# Side-chain replacements in a minibinder for an HxlR-type helix-turn-helix protein

The surface this binder covers belongs to a bacterial HxlR-type helix-turn-helix protein. It runs from two short stretches of helix across neighbouring strands to a proline-containing loop. Several arginines give it positive charge, and valines, an isoleucine and aromatic residues supply nonpolar ground.

Target sequence: MQQVPYVCGLAPAIDVISGKWKALLLWAIAEKPCRFGELKRAVPGITEKMLIQHLRELEADGIVHREVFHEIPPKVVYSATELGASLNKALEPLGAWGDAHITEISARRQRKASAISHGSESM

Starting binder, 66 residues: HHETEEERIKRKDQILDLRGYKQILREDIEALKTSKLSEKTKREKEAQYRERMAQAQAMIEALEAQ

The two are predicted to dock like this:
């Protein structure tokens, strides 16, 4: 058995969806095919530039399929590939973990931030 | 006022869709530079893409004027 610390399946899988928004984009697209505007609205805080860049990267990785219809008005639709759907399915347990625990993690972060703000002088 | 919140969201999404479409065409024009197509075909495709970009821009402007 060979161990290679940088070649476990977890690290490359995380790399595919790395960054603030790629996992959220995949989640939105896996439910149904989406247009650009729908995706921008589904991921609050993402800029048009970042959305374009992430969709391009996801397409290059074979996770998302982009189809362009040169009709009037034009239509561009993003959908999950079979590979993208399988990745989204693999992410479901991680999402469930987040649902179960992120409130406590957020609360811990809030307590830390409050303690820093009040210092030793707080009552 | 004449526009509902749902209509406003739809109009904003339409504008974003058109901007995304223009960016795809811009990338396609750039890709022509390294393609193995003839110079005649490259010129014809670039002209077609630029015309589609202009049409999309006109649609954006019409939506913004509402």
């Amino acid at each position: 058995m060979q161990q290679v610390p940088y070649v476990c399946g977890l690290a490359p899988a995380i790399d595919v969806i790395s960054g603030k928004w790629k996992a959220l984009l995949l989640w939105a697209i896996a439910e149904k095919p989406c247009r650009f505007g729908e995706l921008k609205r589904a991921v609050p805080g993402i800029t048009e530039k970042m959305l374009i860049q992430h969709l391009r990267e996801l397409e290059a990785d074979g996770i998302v399929h982009r189809e362009v219809f040169h009709e009037i008005p034009p239509k561009v639709v993003y959908s999950a590939t079979e590979l993208g759907a399988s990745l989204n399915k693999a992410l479901e347990p991680l999402g469930a973990w987040g649902d179960a625990h992120i409130t406590e993690i957020s609360a811990r972060r809030q307590r830390k931030a409050s303690a820093i703000s009040h210092g030793s002088e707080s009552m | 006022h004449h526009e509902t919140e749902e209509e406003r969201i739809k109009r904003k999404d339409q504008i974003l869709d058109l901007r995304g479409y223009k960016q795809i065409l811009r990338e396609d024009i750039e890709a022509l530079k390294t393609s193995k197509l003839s110079e005649k075909t490259k010129r014809e495709k670039e002209a077609q893409y630029r015309e589609r970009m202009a049409q999309a821009q006109a649609m954006i402007e019409a939506l913004e004027a509402q």

Most of the interface comes from the binder's first helix. Its Ile9, Asp13, Leu16 and Asp17 meet the target between Arg35 and Arg41, while its Tyr21 and Ile24 lie against the strands and loop. The binder's second helix adds Arg52 and Met59 at that loop.

All structures and outcomes here are computed predictions, not measurements. Each trial makes one replacement in the best design so far, called the reference, and is compared with it.

## Trial 1: D28Y

D28Y raises this binder's predicted affinity. Asp28, on the binder's first helix, has no lasting contact with the target, and Tyr28 only grazes the target's Arg66, Val68 and His70. Next door, the binder's Glu27 gains a salt bridge to Arg66.

Such light contact by the ring is a thin explanation. Losing the aspartate may matter more, since it favors helices poorly and puts a negative charge beside Glu27. The Tyr28 design becomes the reference.

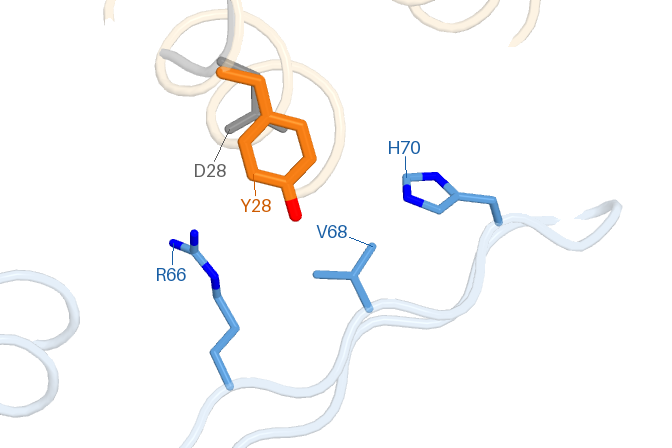
D28Y with the old side chain in gray, the new one in orange, and the target's Arg66, Val68 and His70 in blue. Dashes in these pictures mark polar contacts in a single prediction; the text goes by what most predictions agree on, which may be fewer bonds.

## Trial 2: G20N

For the G20N variant, the computed strength of binding grows. The binder's Gly20, in the first helix, has no side chain and no steady hold on the target. Asn20 rests against the target's Phe36 and hydrogen-bonds to its Tyr78.

A small amide plausibly suits this spot because it fills space beside one ring while offering a polar partner to the other. The reference now carries both Asn20 and Tyr28.

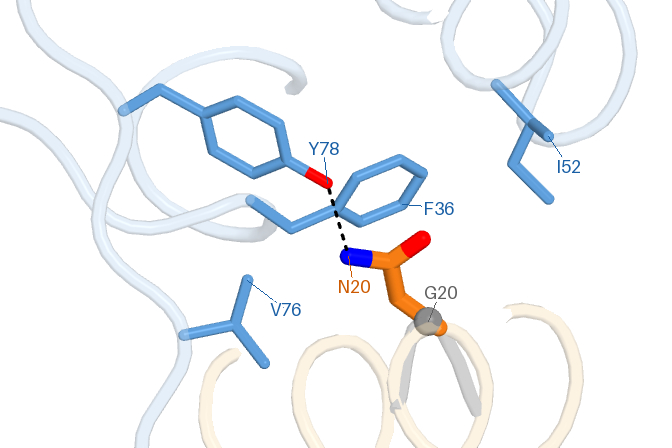
G20N beside the target's Phe36, Ile52, Val76 and Tyr78.

## Trial 3: D17H

The binder is changed by D17H, and a large impairment of binding is predicted. Its Asp17 forms a salt bridge with the target's Arg35 and hydrogen-bonds to the backbone of Phe36 and Gly37. His17 hydrogen-bonds to Arg35 and the Gly37 backbone and touches Phe36, but loses the salt bridge and the Phe36 backbone bond.

Nearby, the binder's Asp13 no longer nestles against the target's Arg41, nor its Leu16 against Gly37. The ring seems too bulky for this site, unsettling its neighbours as well. Asp17 stays.

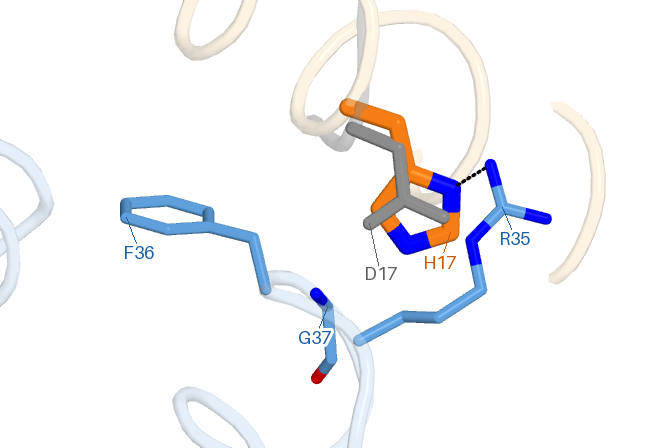
D17H with the target's Arg35, Phe36 and Gly37.

## Trial 4: K10A

All told, the K10A variant is expected to bind the target much as the reference does. Neither lysine nor alanine at this first-helix position makes steady contact with the target, so shedding the long, charged side chain has little to affect. Lys10 is kept.

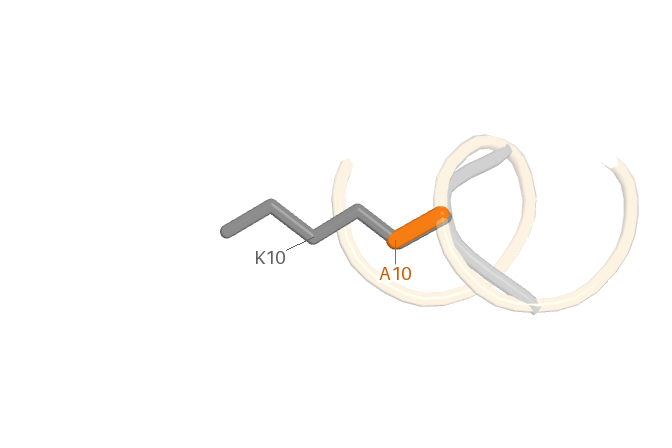
K10A, with no target residue close enough to be drawn.

## Trial 5: Q14E

With Q14E, the modelled binder engages the target about as readily as before. The binder's Gln14 stays clear of the target, and so does Glu14. Negative charge might seem attractive against an arginine-rich surface, but this one finds no partner. The reference is unchanged.

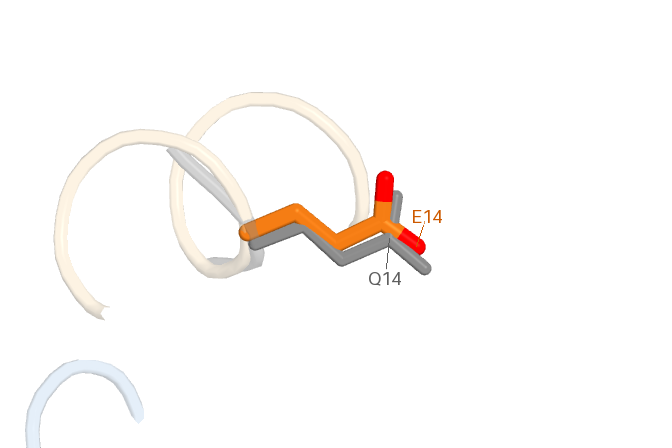
Q14E, which has no target residue near enough to show.

## Trial 6: R52N

R52N leaves predicted affinity about where it is. Arg52, on the binder's second helix, lies against the target's His70 and hydrogen-bonds to it, whereas the shorter Asn52 only brushes it. A hydrogen bond seen in a model can evidently contribute little, perhaps because water can take its place. Arg52 remains.

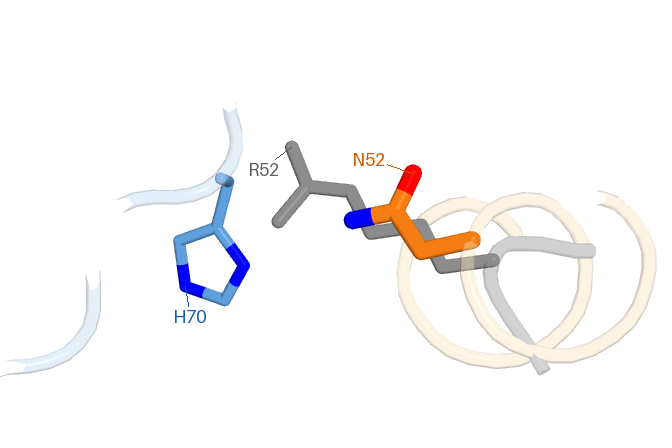
R52N next to the target's His70.

## Trial 7: I9M

For the I9M variant, the computed strength of binding holds roughly steady. Ile9, early in the binder's first helix, leans on the target's Arg41, and Met9 does likewise. An arginine has a nonpolar stem, which either hydrophobic side chain can presumably cover. The reference keeps Ile9.

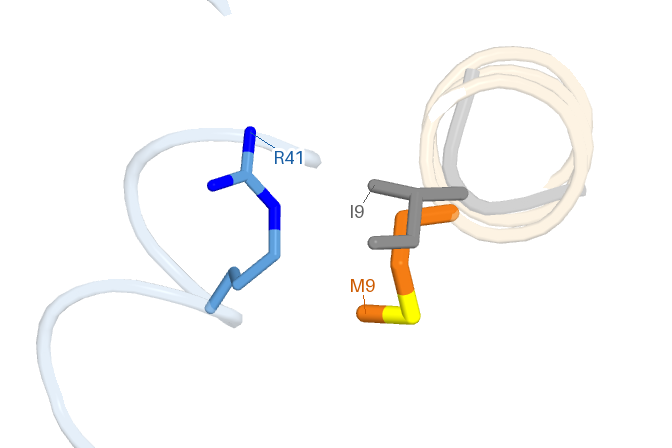
I9M alongside the target's Arg41.

## Trial 8: D13E

The binder is changed by D13E, with no net effect predicted for binding. Like Asp13, the longer Glu13 sits against the target's Gly37 and Arg41 and forms a salt bridge with Arg41. The binder's Ile9 loses its contact with that arginine at no evident cost. The flexible arginine can apparently pair with an acid of either length. Asp13 is retained.

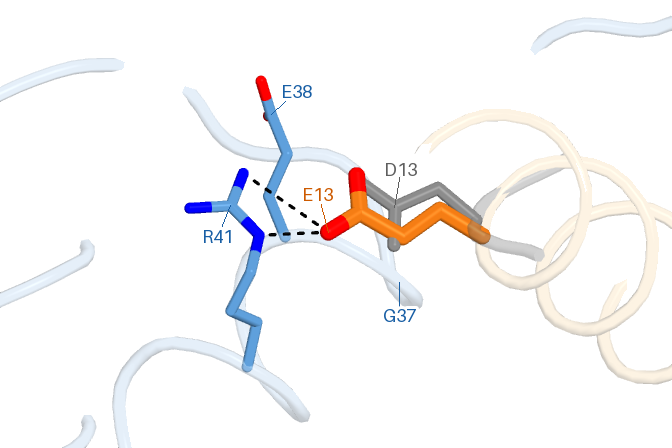
D13E with the target's Gly37, Glu38 and Arg41.

## Trial 9: D17N

All told, the D17N variant is predicted to bind no differently to any appreciable degree. The binder's Asn17 gives up the salt bridge to the target's Arg35, yet still lies against it and keeps the backbone hydrogen bonds to Phe36 and Gly37.

The comparison with histidine is instructive. Both replacements remove the negative charge, but only asparagine preserves the size and backbone bonding of aspartate. Fit therefore appears to matter more than charge here. The reference keeps Asp17.

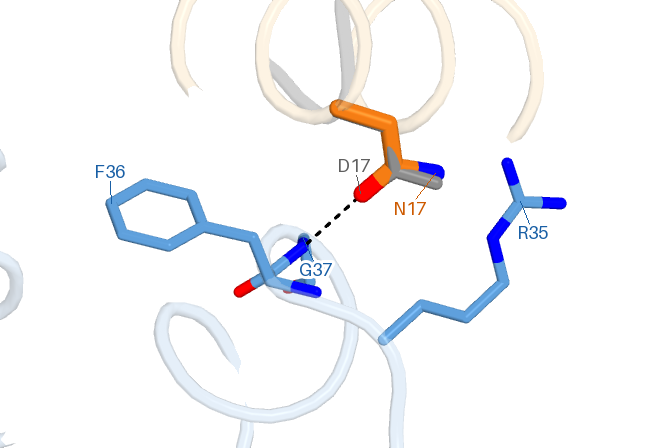
D17N against the target's Arg35, Phe36 and Gly37.

## Trial 10: I24V

With I24V, the binder is expected to take up the target about as readily as before. In the reference, its Ile24 touches Arg66, Val68 and Val76 on the target's strands. Val24, one carbon smaller, reaches only Arg66. The lost valine contacts seem to carry little weight, though both side chains are branched and nonpolar, so this is a mild test. Ile24 stays.

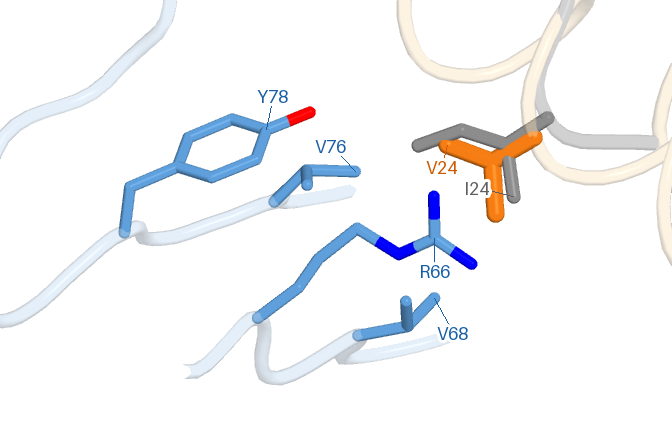
I24V facing the target's Arg66, Val68, Val76 and Tyr78.

## Trial 11: L25M

L25M keeps this binder's predicted affinity essentially unchanged. Leu25, in the first helix, skims the target's His70, and the more flexible Met25 settles against it more fully. As with the binder's position 52, altering contact with this loop histidine makes little difference. Leu25 is kept.

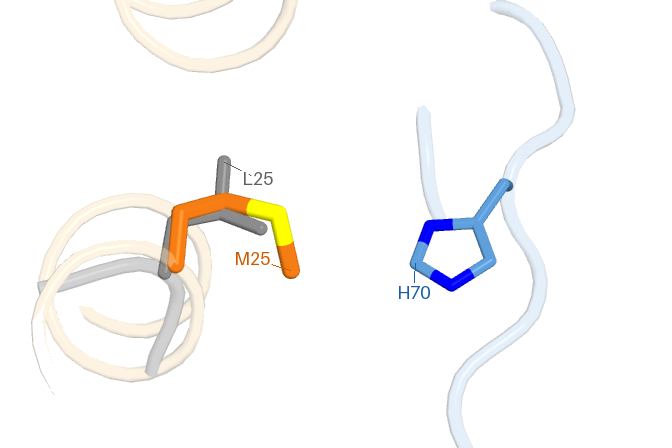
L25M near the target's His70.

## Trial 12: E27D

For the E27D variant, the modelled strength of binding persists. The binder's Glu27 forms salt bridges with the target's Arg56 and Arg66, while the shorter Asp27 retains only the one to Arg56.

The Arg66 bridge is the one that appeared with D28Y. Its loss passes almost unnoticed, which argues against it as the main source of that earlier gain. Glu27 remains.

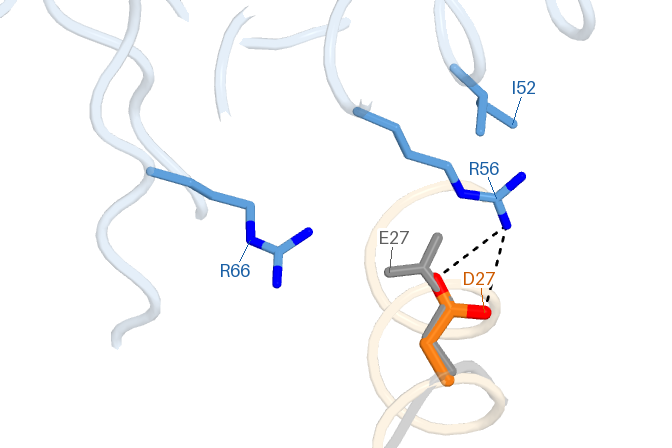
E27D with the target's Ile52, Arg56 and Arg66.

## Trial 13: N20M

The binder is changed by N20M, and the prediction is impaired binding. Met20 keeps the contact that Asn20 has with the target's Phe36 and also reaches Ile52, but the hydrogen bond to Tyr78 is gone. The binder's Leu16 also loses touch with the target's Glu48.

Added hydrophobic contact does not make up the difference. Since asparagine outperforms both glycine and methionine, the site probably rewards a compact side chain that can bond to Tyr78. Asn20 stays in the reference.

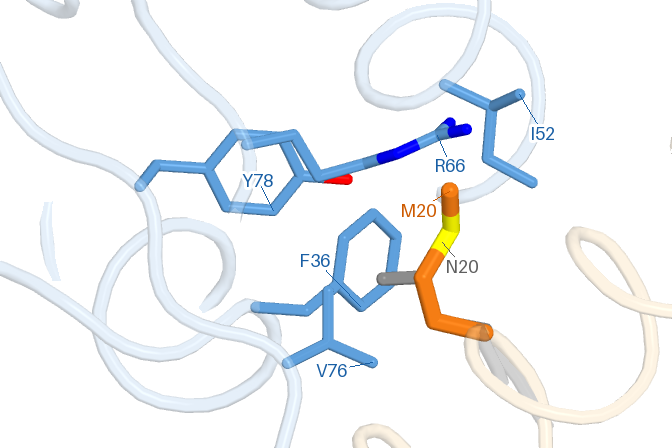
N20M among the target's Phe36, Ile52, Arg66, Val76 and Tyr78.

## Trial 14: Q23R

All told, the Q23R variant is computed to bind about as strongly as the reference. The binder's Gln23 rests on the target's Ile52. Arg23 preserves that contact while bringing positive charge close to the target's Arg56 and Arg66. Repulsion might be anticipated, and the contacts do not explain why no penalty shows. Gln23 is retained.

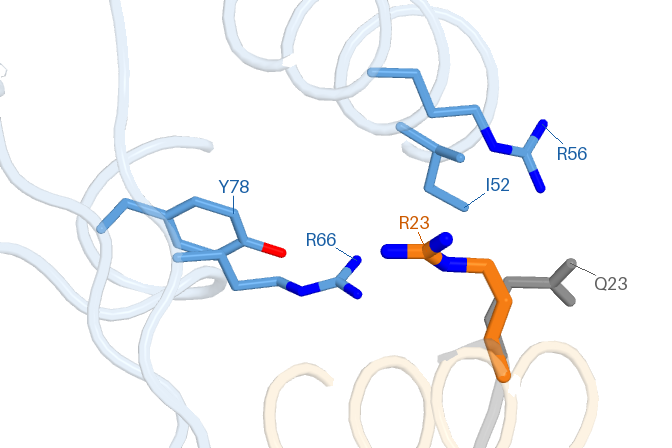
Q23R near the target's Ile52, Arg56, Arg66 and Tyr78.

## Trial 15: Y21H

With Y21H, the binder is predicted to engage the target less readily. Its Tyr21 spreads across the target's Val68, His70, Pro74 and Val76 and hydrogen-bonds to His70. His21 holds on to Pro74 alone, and the binder's Ile24 loses contact with Val68.

The smaller, more polar ring probably cannot cover this largely nonpolar patch. Coverage and the hydrogen bond vanish together, so their shares cannot be separated. Tyr21 is kept.

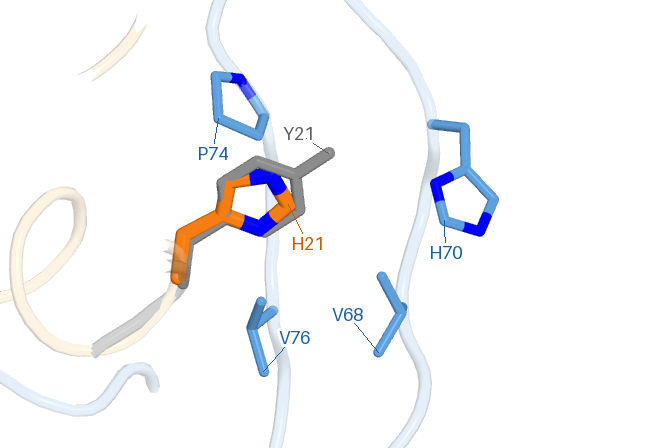
Y21H with the target's Val68, His70, Pro74 and Val76.

## Trial 16: D17Y

D17Y lowers this binder's predicted affinity sharply. Where its Asp17 fits against the target's Arg35 and the backbone of Phe36 and Gly37, Tyr17 leaves the binder with no reliable modelled placement, so no new contacts can be described. Taken with the histidine and asparagine results, this suggests that the site has no room for a ring. Asp17 again stays.

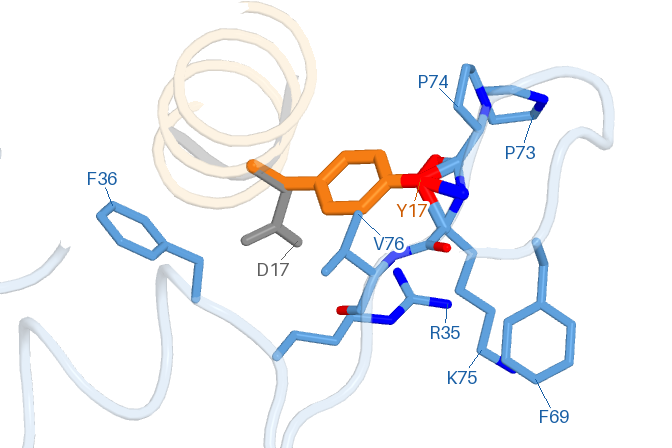
D17Y with nearby target residues, including Arg35, Phe36, Pro74 and Val76.

## Trial 17: Y28I

For the Y28I variant, the expected strength of binding stays much the same. The binder's Tyr28 lightly touches the target's Arg66, Val68 and His70, while Ile28 makes no sustained contact.

If isoleucine serves as well without those contacts, the gain from D28Y probably owes more to removing aspartate than to adding a ring. The contacts leave the mechanism unsettled. Tyr28 remains.

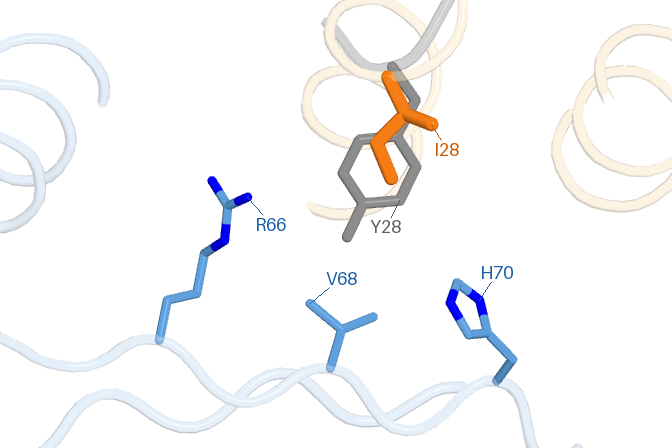
Y28I beside the target's Arg66, Val68 and His70.

## The final design

The best design carries D28Y and G20N. It is predicted to bind far better than the starting binder, and its interface is modelled with confidence.

Final sequence: HHETEEERIKRKDQILDLRNYKQILREYIEALKTSKLSEKTKREKEAQYRERMAQAQAMIEALEAQ

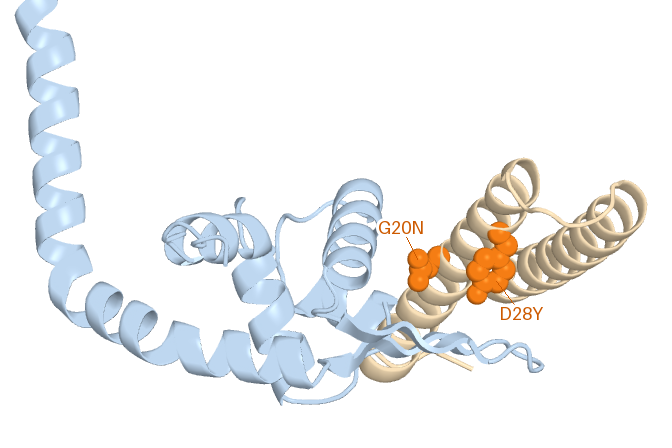
The whole final complex, with the target in pale blue, the binder in pale orange, and the side chains that differ from the start as orange spheres.

## What this target wants from a binder

The predictions favor an interface carried by binder positions 17, 20 and 21, close together on the first helix. Position 17 does best with aspartate or asparagine, small enough to hydrogen-bond to the backbone of the target's Phe36 and Gly37. Position 20 favors asparagine, which lies against the target's Phe36 and bonds to Tyr78. Position 21 favors tyrosine, spanning the target's Val68, His70, Pro74 and Val76. At position 28, tyrosine and isoleucine serve about equally.

Around this core the predictions are more permissive. Either acid works at binder positions 13 and 27, opposite the target's arginines, and the similar hydrophobic residues tried at 9, 24 and 25 are tolerated, as are the replacements at 10, 14, 23 and 52. The binder's Leu16, Leu18, Arg19 and Met59 also contact the target, but their importance is untested.

Above all, the predictions disfavor a ring at binder position 17. They also count against giving up Asn20 for glycine or methionine, shrinking Tyr21 to histidine, and leaving aspartate at position 28.